A proline, flanked by a histidine and a glutamate in a loop that follows a helix, is the landmark of this site. It belongs to the bacterial UPF0102 protein DEW46_10435, possibly shown here as a single domain, and the binder is a nanobody.

Target sequence: MLRLTSNELLHRQPSQASRDAIGRYGERAAARYLKRHGFRIVYRNFRVPAGELDLVAREGEELVFVEVKTRRRGHLRGRPMDAVDQAKQRKIVRAALAYLRLLGHPEIRFRFDVVEVWMSEEGRYPKCHLIREAFTMPADWRY

Starting nanobody: DVQLQASGGGSVQAGGSLRLSCVASQNIDIFTAMGWYRQVPGSQRERVALIVFDLTYYAGSVEGRFTISRDNAKNSIYLQMNNLKPEDSAVYYCRAVLQGDYWGQGTQVTVSS

Predicted complex (target, then binder):
């Protein structure tokens, strides 16, 4: 059993299992949010060696690749989450291209969105914010 | 766990028609995409027609001549092939996509001049 002082408890980082649980909860919250806002979820947690997709959804005739960012509510309410960095964007785009290839390379329009999930203090309904077209495929890449 | 059975191939003269069928062992409404591909010896399989969700897509060489359709009640998709040409001769395969993909056995289509 770990023995931690009060100060150590305040600065302890969550375990890998705890971060995984927070991530899965955030993805479920984002999926519910998207469904309420007219999206249909078509795939969850698509993984290939090149990268991964949290959610794949449809909005009308457009395929939407959704990255979910989850944070516990912090001291500064309303603080924007950091943008998805370029290395992560490239992994997401590579995974999206693999998904499109799996579908049979359809001539379908697609975009990349972010859902920010701010967890409730009481663990009830988290707040979700949709950022449409949070980033785009690099100009020198081809679909 | 998912099995696809393609049928309906055969020999026809140019200008003729054939209808291919693909029956799934499960309800086809679970698949994100279903479609038809074809392959001639020595070449890669090429896409002929797709249903992705409720949208359809065709290879340019068959657009206007081929029609893909689905019948959920019969767990089937179809490929109606009209105005067939000798270059349409190939083994035709149906495909279904869920988390990965599933392929049916091929059915030979032969179009003579």
């Amino acid at each position: 059993m770990l023995r931690l002082t009060s100060n150590e408890l305040l600065h302890r980082q969550p375990s890998q299992a705890s971060r995984d649980a927070i991530g899965r909860y955030g993805e479920r919250a984002a999926a519910r949010y998207l469904k309420r806002h007219g999206f249909r979820i078509v795939y969850r947690n698509f993984r290939v060696p090149a990268g991964e997709l949290d959610l794949v959804a449809r909005e009308g005739e457009e395929l939407v690749f959704v990255e979910v960012k989850t944070r516990r509510r912090g001291h500064l309410r309303g603080r924007p989450m950091d943008a998805v960095d370029q290395a992560k964007q490239r992994k997401i785009v590579r995974a999206a291209l693999a998904y499109l290839r799996l579908l049979g390379h359809p001539e379908i329009r697609f975009r990349f969105d972010v859902v920010e999930v701010w967890m409730s203090e009481e663990g009830r309904y988290p707040k979700c914010h949709l950022i449409r077209e949070a980033f785009t495929m690099p100009a020198d890449w081809r679909y | 766990d998912v099995q696809l059975q393609a049928s309906g191939g055969g020999s026809v003269q140019a200008g003729g028609s054939l209808r291919l069928s693909c029956v799934a062992s499960q309800n086809i409404d679970i698949f994100t995409a279903m479609g038809w591909y074809r392959q001639v010896p020595g070449s890669q399989r090429e896409r002929v027609a797709l249903i992705v969700f409720d949208l359809t897509y065709y290879a340019g060489s068959v657009e206007g001549r081929f029609t893909i359709s689905r019948d959920n009640a019969k767990n089937s998709i179809y490929l109606q092939m009209n105005n067939l040409k000798p270059e349409d001769s190939a083994v035709y395969y149906c495909r279904a996509v869920l988390q990965g993909d599933y392929w049916g056995q091929g059915t030979q289509v032969t179009v003579s001049s």

Numbering runs sequentially along each chain, with no antibody scheme. Every structure and every effect on binding here is computed, and none is measured.

The proline is target P106. The nanobody's CDR2 covers its loop and reaches the neighbouring strands, while framework R47 hydrogen-bonds to the backbone of target H105 and forms a salt bridge with target E107. CDR1 and CDR3 meet the helix at target L102 and L103. Each variant is made from the reference, the best design so far, and compared with it.

## Variant 1: Y57G

What happens when Y57G removes a side chain from CDR2?

Result: The variant is a far poorer predicted binder. In the reference, binder Y57 lies against target P106, E107 and I108, and without the ring the model finds no convincing pose. Aromatic rings pack well on proline, so the loss of that surface is a likely cause, though glycine may also loosen the loop.

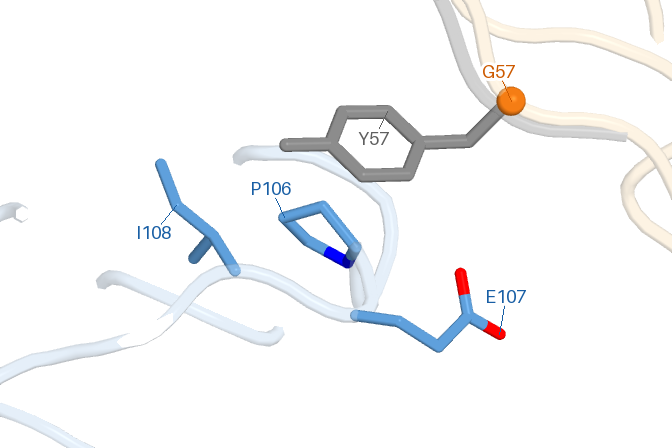
Y57G is overlaid on the reference pose near target P106, E107 and I108, with the old side chain gray, the new residue orange and the target's residues blue. The close-ups each come from a single predicted structure, whose polar contacts are dashed; a bond that most other predictions lack is treated as absent in the text.

## Variant 2: L50I and F53Y

How does CDR2 take L50I and F53Y together?

Result: The pair ranks far lower, with no reliable placement on the target. Binder L50 normally rests on target G104 and P106, and binder F53 on target V42, R58, L63 and I108. Isoleucine branches closer to the backbone than leucine, and tyrosine adds a hydroxyl, but this variant cannot separate their effects.

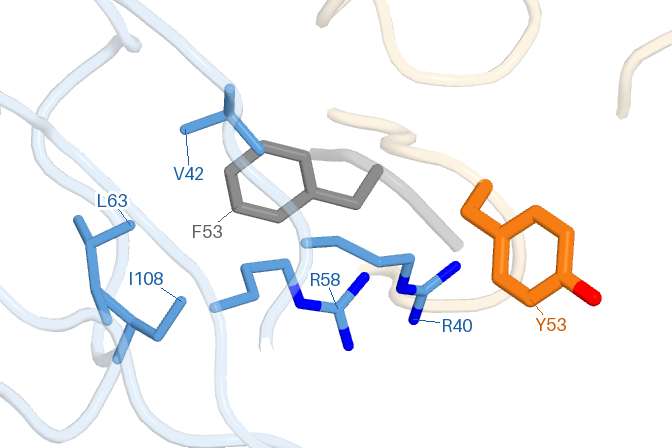
F53Y is overlaid on the reference pose near target R40, V42, R58, L63 and I108.

## Variant 3: T32I and D54Y

What comes of T32I in CDR1 with D54Y in CDR2?

Result: Together they are predicted to be very harmful, and the complex becomes uncertain. In the reference, binder T32 touches target L103 and binder D54 forms a salt bridge with target R58. Isoleucine gives up a polar group and tyrosine gives up the negative charge, so either could be responsible.

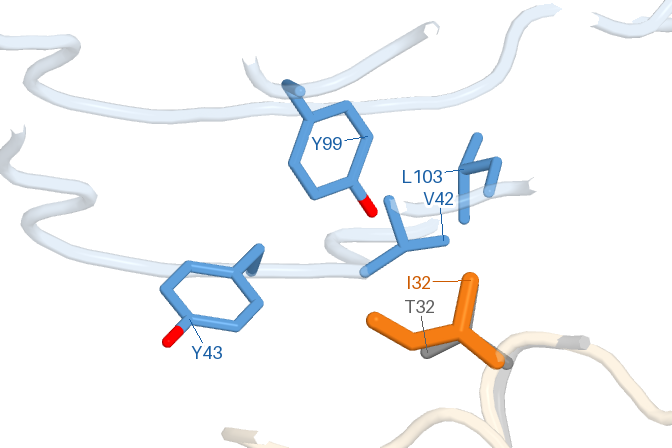
T32I is overlaid on the reference pose near target V42, Y43, Y99 and L103.

## Variant 4: Q99K

Does Q99K, which adds a positive charge to CDR3, change the prediction?

Result: By the model, this variant is much less likely to bind. Binder Q99 lies against target Y43, whereas the lysine version has no dependable pose. The charge may be unwelcome, but the original contact does little to explain so large a drop.

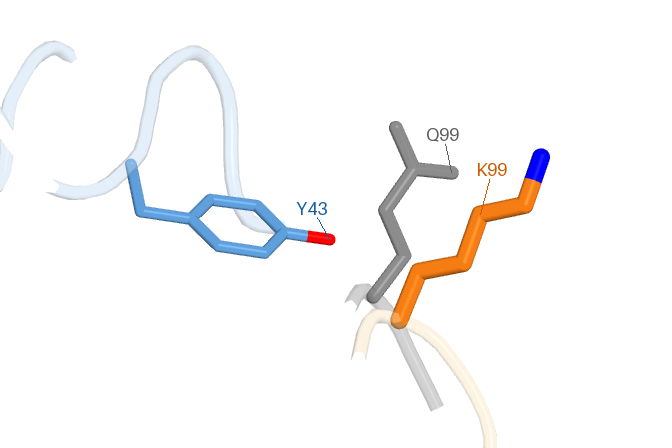
Q99K is overlaid on the reference pose beside target Y43.

## Variant 5: F53Y and Y57G

What if F53Y and Y57G are combined in CDR2?

Result: The combination ranks far below the reference, and the model cannot settle on an interface. Binder Y57 again loses the ring that covers target P106. Since Y57G does comparable damage alone, we learn little about the new hydroxyl at binder position 53.

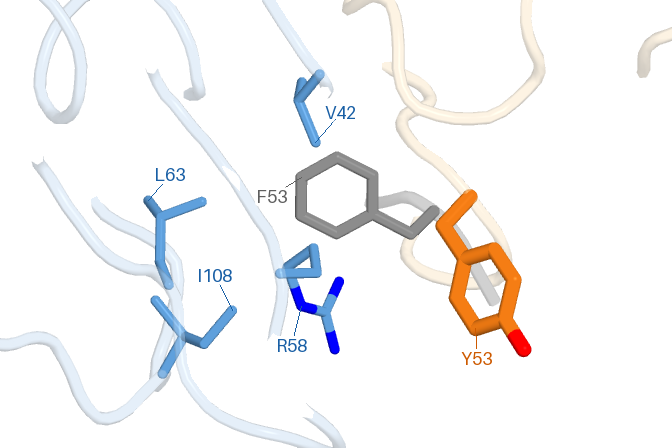
F53Y is shown with target V42, R58, L63 and I108.

## Variant 6: I28L and T32E

How does CDR1 respond to I28L and T32E?

Result: This is a much poorer predicted binder, with no trustworthy pose. Binder I28 has no lasting target contact, while binder T32 lies on target L103. A charged glutamate beside that leucine could be costly, but I28L might also reshape the loop.

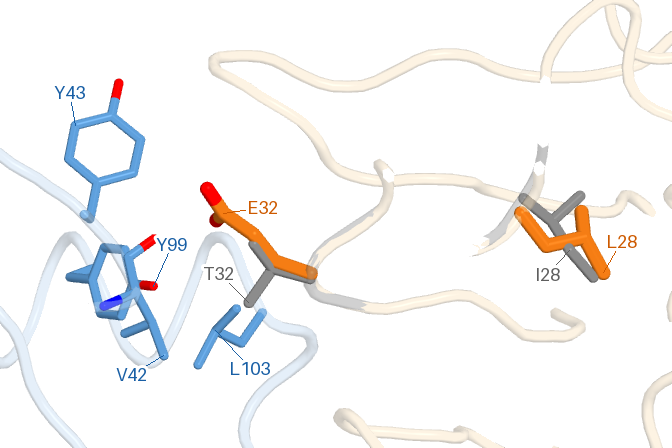
T32E and I28L are overlaid on the reference pose near target V42, Y43, Y99 and L103.

## Variant 7: L50D and Y57T

Where do L50D and Y57T, both in CDR2, leave the design?

Result: They leave it ranked far lower and without a clear binding mode. Binder L50 and Y57 both cover target P106 in the reference. Aspartate brings charge to a nonpolar contact and threonine is much smaller than tyrosine, so both plausibly weaken the packing.

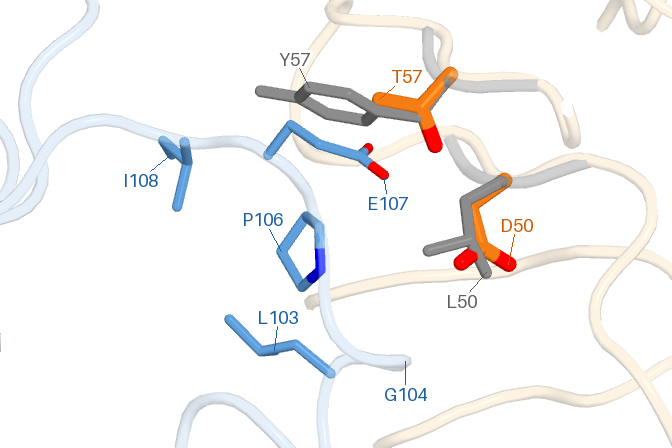
Y57T and L50D are overlaid on the reference pose near target L103, G104, P106, E107 and I108.

## Variant 8: T56I and D101E

What follows from T56I in CDR2 and D101E in CDR3?

Result: The variant is a better predicted binder and becomes the reference, carrying both edits forward. Binder position 56 has no regular target contact before or after, and binder position 101 only grazes target L102 either way.

The changes appear elsewhere. Binder R47 gains a hydrogen bond to the backbone of target G104, binder V52 now packs on target L103, and binder F53 leaves target I108. This suggests a small resettling of the interface, which we cannot credit to either edit alone.

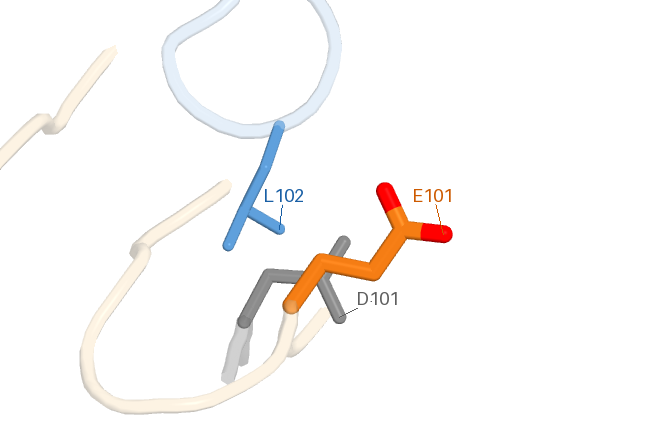
D101E is shown beside target L102.

## Variant 9: D54H and R95D

What is the effect of D54H in CDR2 with R95D in CDR3?

Result: The edits are predicted to be strongly harmful, and no credible complex emerges. Histidine lacks the negative charge with which binder D54 pairs with target R58. Aspartate cannot donate the hydrogen bond that binder R95 gives to the backbone of target L102. Either loss might be enough.

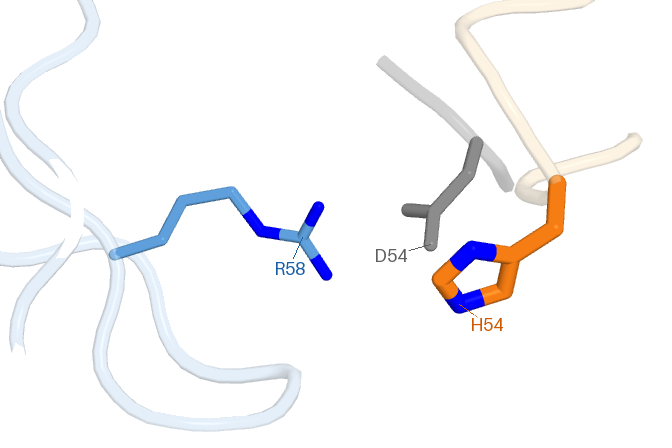
D54H is overlaid on the reference pose beside target R58.

## Variant 10: T32Q

How does the design fare with T32Q in CDR1?

Result: It ranks higher, and T32Q joins the reference. In the outgoing reference, binder T32 only brushes target L103. Glutamine packs against target Y43, Y99 and L103 and hydrogen-bonds to that Y99, although binder L55 loses touch with target E61.

The gain probably comes from reach combined with a neutral amide. Isoleucine cannot make the hydrogen bond and glutamate carries a charge, though each was tried only alongside another edit.

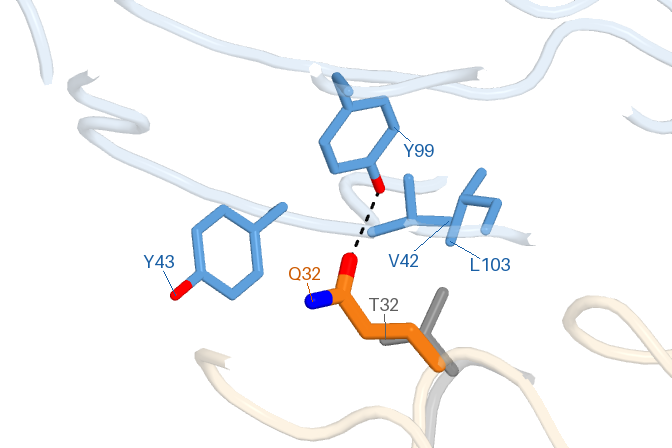
T32Q is shown with target V42, Y43, Y99 and L103.

## Variant 11: F53W and Q99F

What do F53W in CDR2 and Q99F in CDR3 bring?

Result: The pair is predicted to be harmless but no real help, so the reference stays. Binder W53 covers the same target residues that F53 now does: V42, R58, L63 and L103. Binder F99 packs on target Y43, which the glutamine only skims in this reference, while binder L55 loses target I108. Both positions seem to have room for a large neutral ring, unless opposing effects cancel.

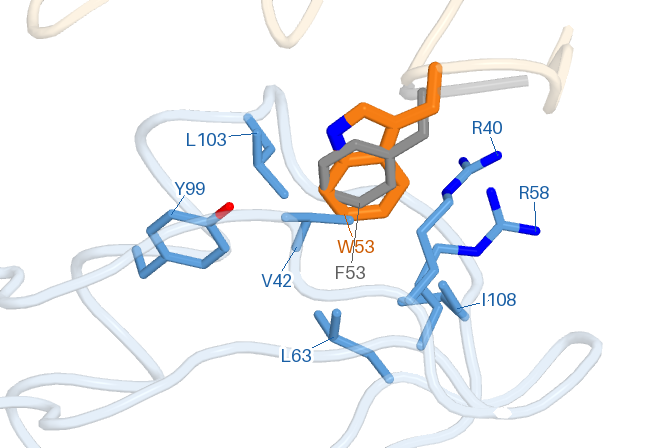
F53W is shown with target R40, V42, R58, L63, Y99, L103 and I108.

## Variant 12: F53Y

What does F53Y do on its own in CDR2?

Result: The variant ranks about level with the reference and is not kept. Binder Y53 preserves the packing on target V42, R58, L63 and L103 and adds a hydrogen bond to target Y99. That bond may only repay the cost of taking a hydroxyl out of water. The outcome casts suspicion on L50I in variant 2, although the reference has changed since then.

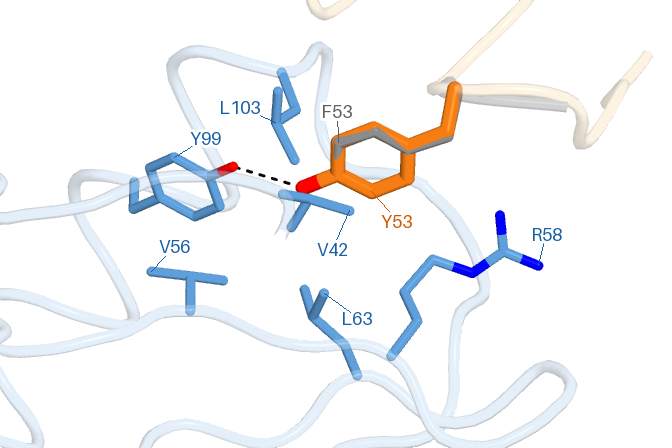
F53Y is shown with target V42, V56, R58, L63, Y99 and L103.

## Variant 13: L98V

Does it matter if L98V shortens a CDR3 side chain?

Result: By the model, the variant is about as likely to bind as the reference, which stands. Leucine and valine alike make only glancing contact with target Y43, so little seems to be at stake. Binder Q32 loses its packing on target L103 at no evident cost.

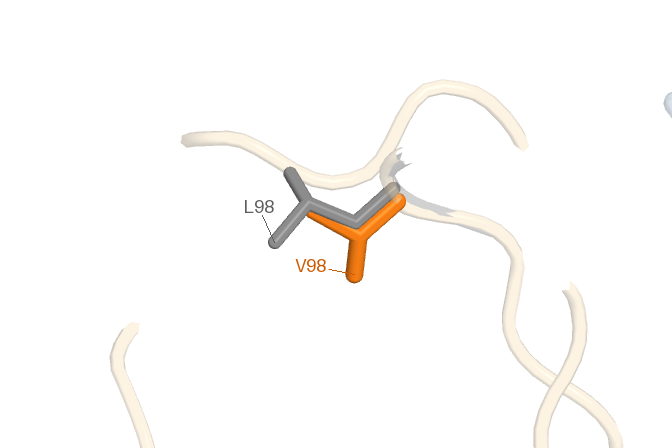
L98V is shown with no target residue close enough to be drawn.

## Variant 14: R95L

What happens when R95L makes a CDR3 position nonpolar?

Result: We get a far poorer predicted binder, which the model cannot place with confidence. Binder R95 hydrogen-bonds to the backbone of target L102, and a leucine side chain has no donor. Carbonyls at the end of a helix often lack partners, so the long, positive arginine probably suits this spot especially well.

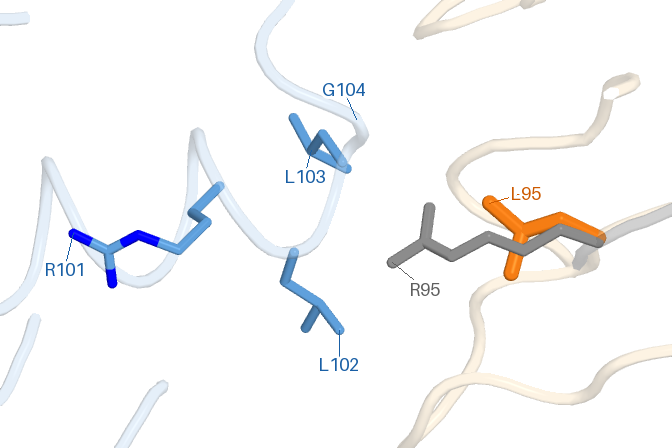
R95L is overlaid on the reference pose near target R101, L102, L103 and G104.

## Variant 15: G100A

How does G100A, one added methyl group in CDR3, affect the design?

Result: The edit is predicted to be harmless, with no gain, and is not carried forward. Binder position 100 stays at the fringe of target L102 with either residue. The loop apparently accepts alanine, but the methyl finds little to pack against.

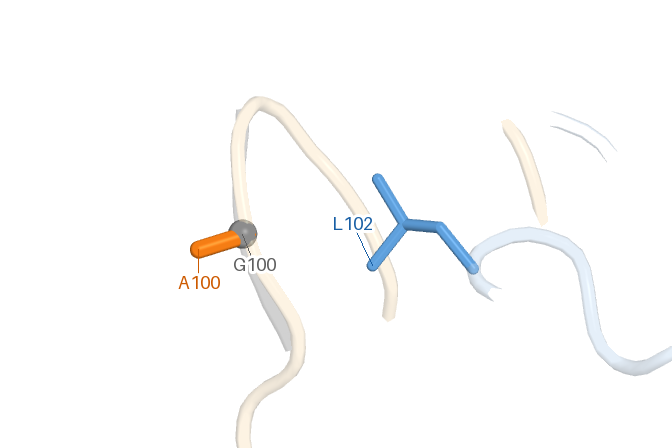
G100A is shown beside target L102.

## Variant 16: L55W and R95F

What comes of L55W in CDR2 together with R95F in CDR3?

Result: The variant ranks far lower. Binder W55 keeps the leucine's contacts with target R58 and I108 and adds target E61, and binder V97 gains target L103. Binder F95, however, loses the backbone hydrogen bond and only brushes target L102, L103 and G104. Given R95L, losing arginine is the likelier cause, though L55W is never tested alone.

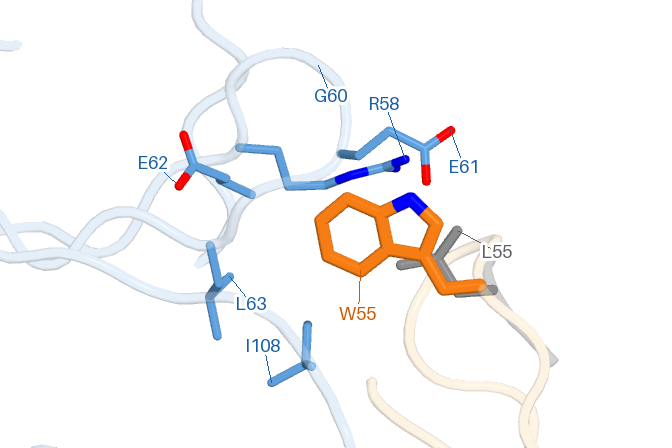
L55W is shown with target R58, G60, E61, E62, L63 and I108.

## What this target wants

The best design is variant 10, which carries T32Q, T56I and D101E. It ranks far above the start and has a confident predicted interface.

Final nanobody: DVQLQASGGGSVQAGGSLRLSCVASQNIDIFQAMGWYRQVPGSQRERVALIVFDLIYYAGSVEGRFTISRDNAKNSIYLQMNNLKPEDSAVYYCRAVLQGEYWGQGTQVTVSS

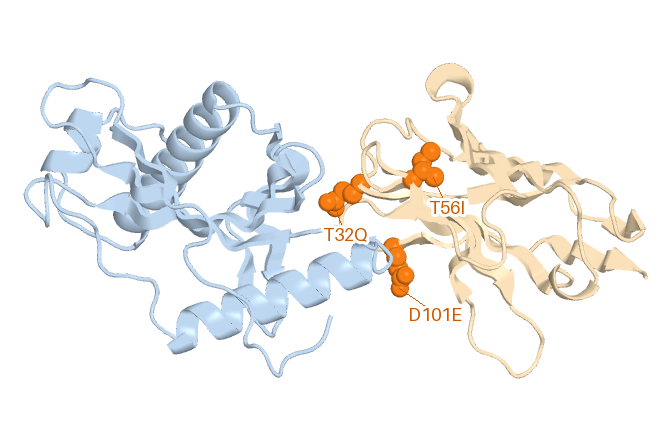
The whole final complex is shown with the target pale blue, the binder pale orange and the side chains that differ from the start as orange spheres.

At the target's helix, the predictions favor arginine at binder position 95, bonded to the backbone of target L102, and glutamine at binder position 32, reaching target Y43, Y99 and L103. Binder A33, V52 and V97 supply nonpolar packing on the two helix leucines.

At the target's loop, they favor tyrosine at binder position 57 over P106. The best design also keeps binder L50 on that proline and binder R47 bonded to the backbone of target G104 and H105 and paired with target E107. On the strands, binder position 53 accepts any of the three aromatic rings tried, and binder D54 pairs with target R40 and R58. The case for binder L50 and D54 rests on paired edits, and R47 is untested.

Binder I56 and E101 are favored as a pair, apparently indirectly, while binder positions 98 and 100 tolerate the small changes tried. The predictions argue against replacing binder R95, stripping the ring from binder Y57 or putting lysine at binder position 99, and they give no reward for added contact alone.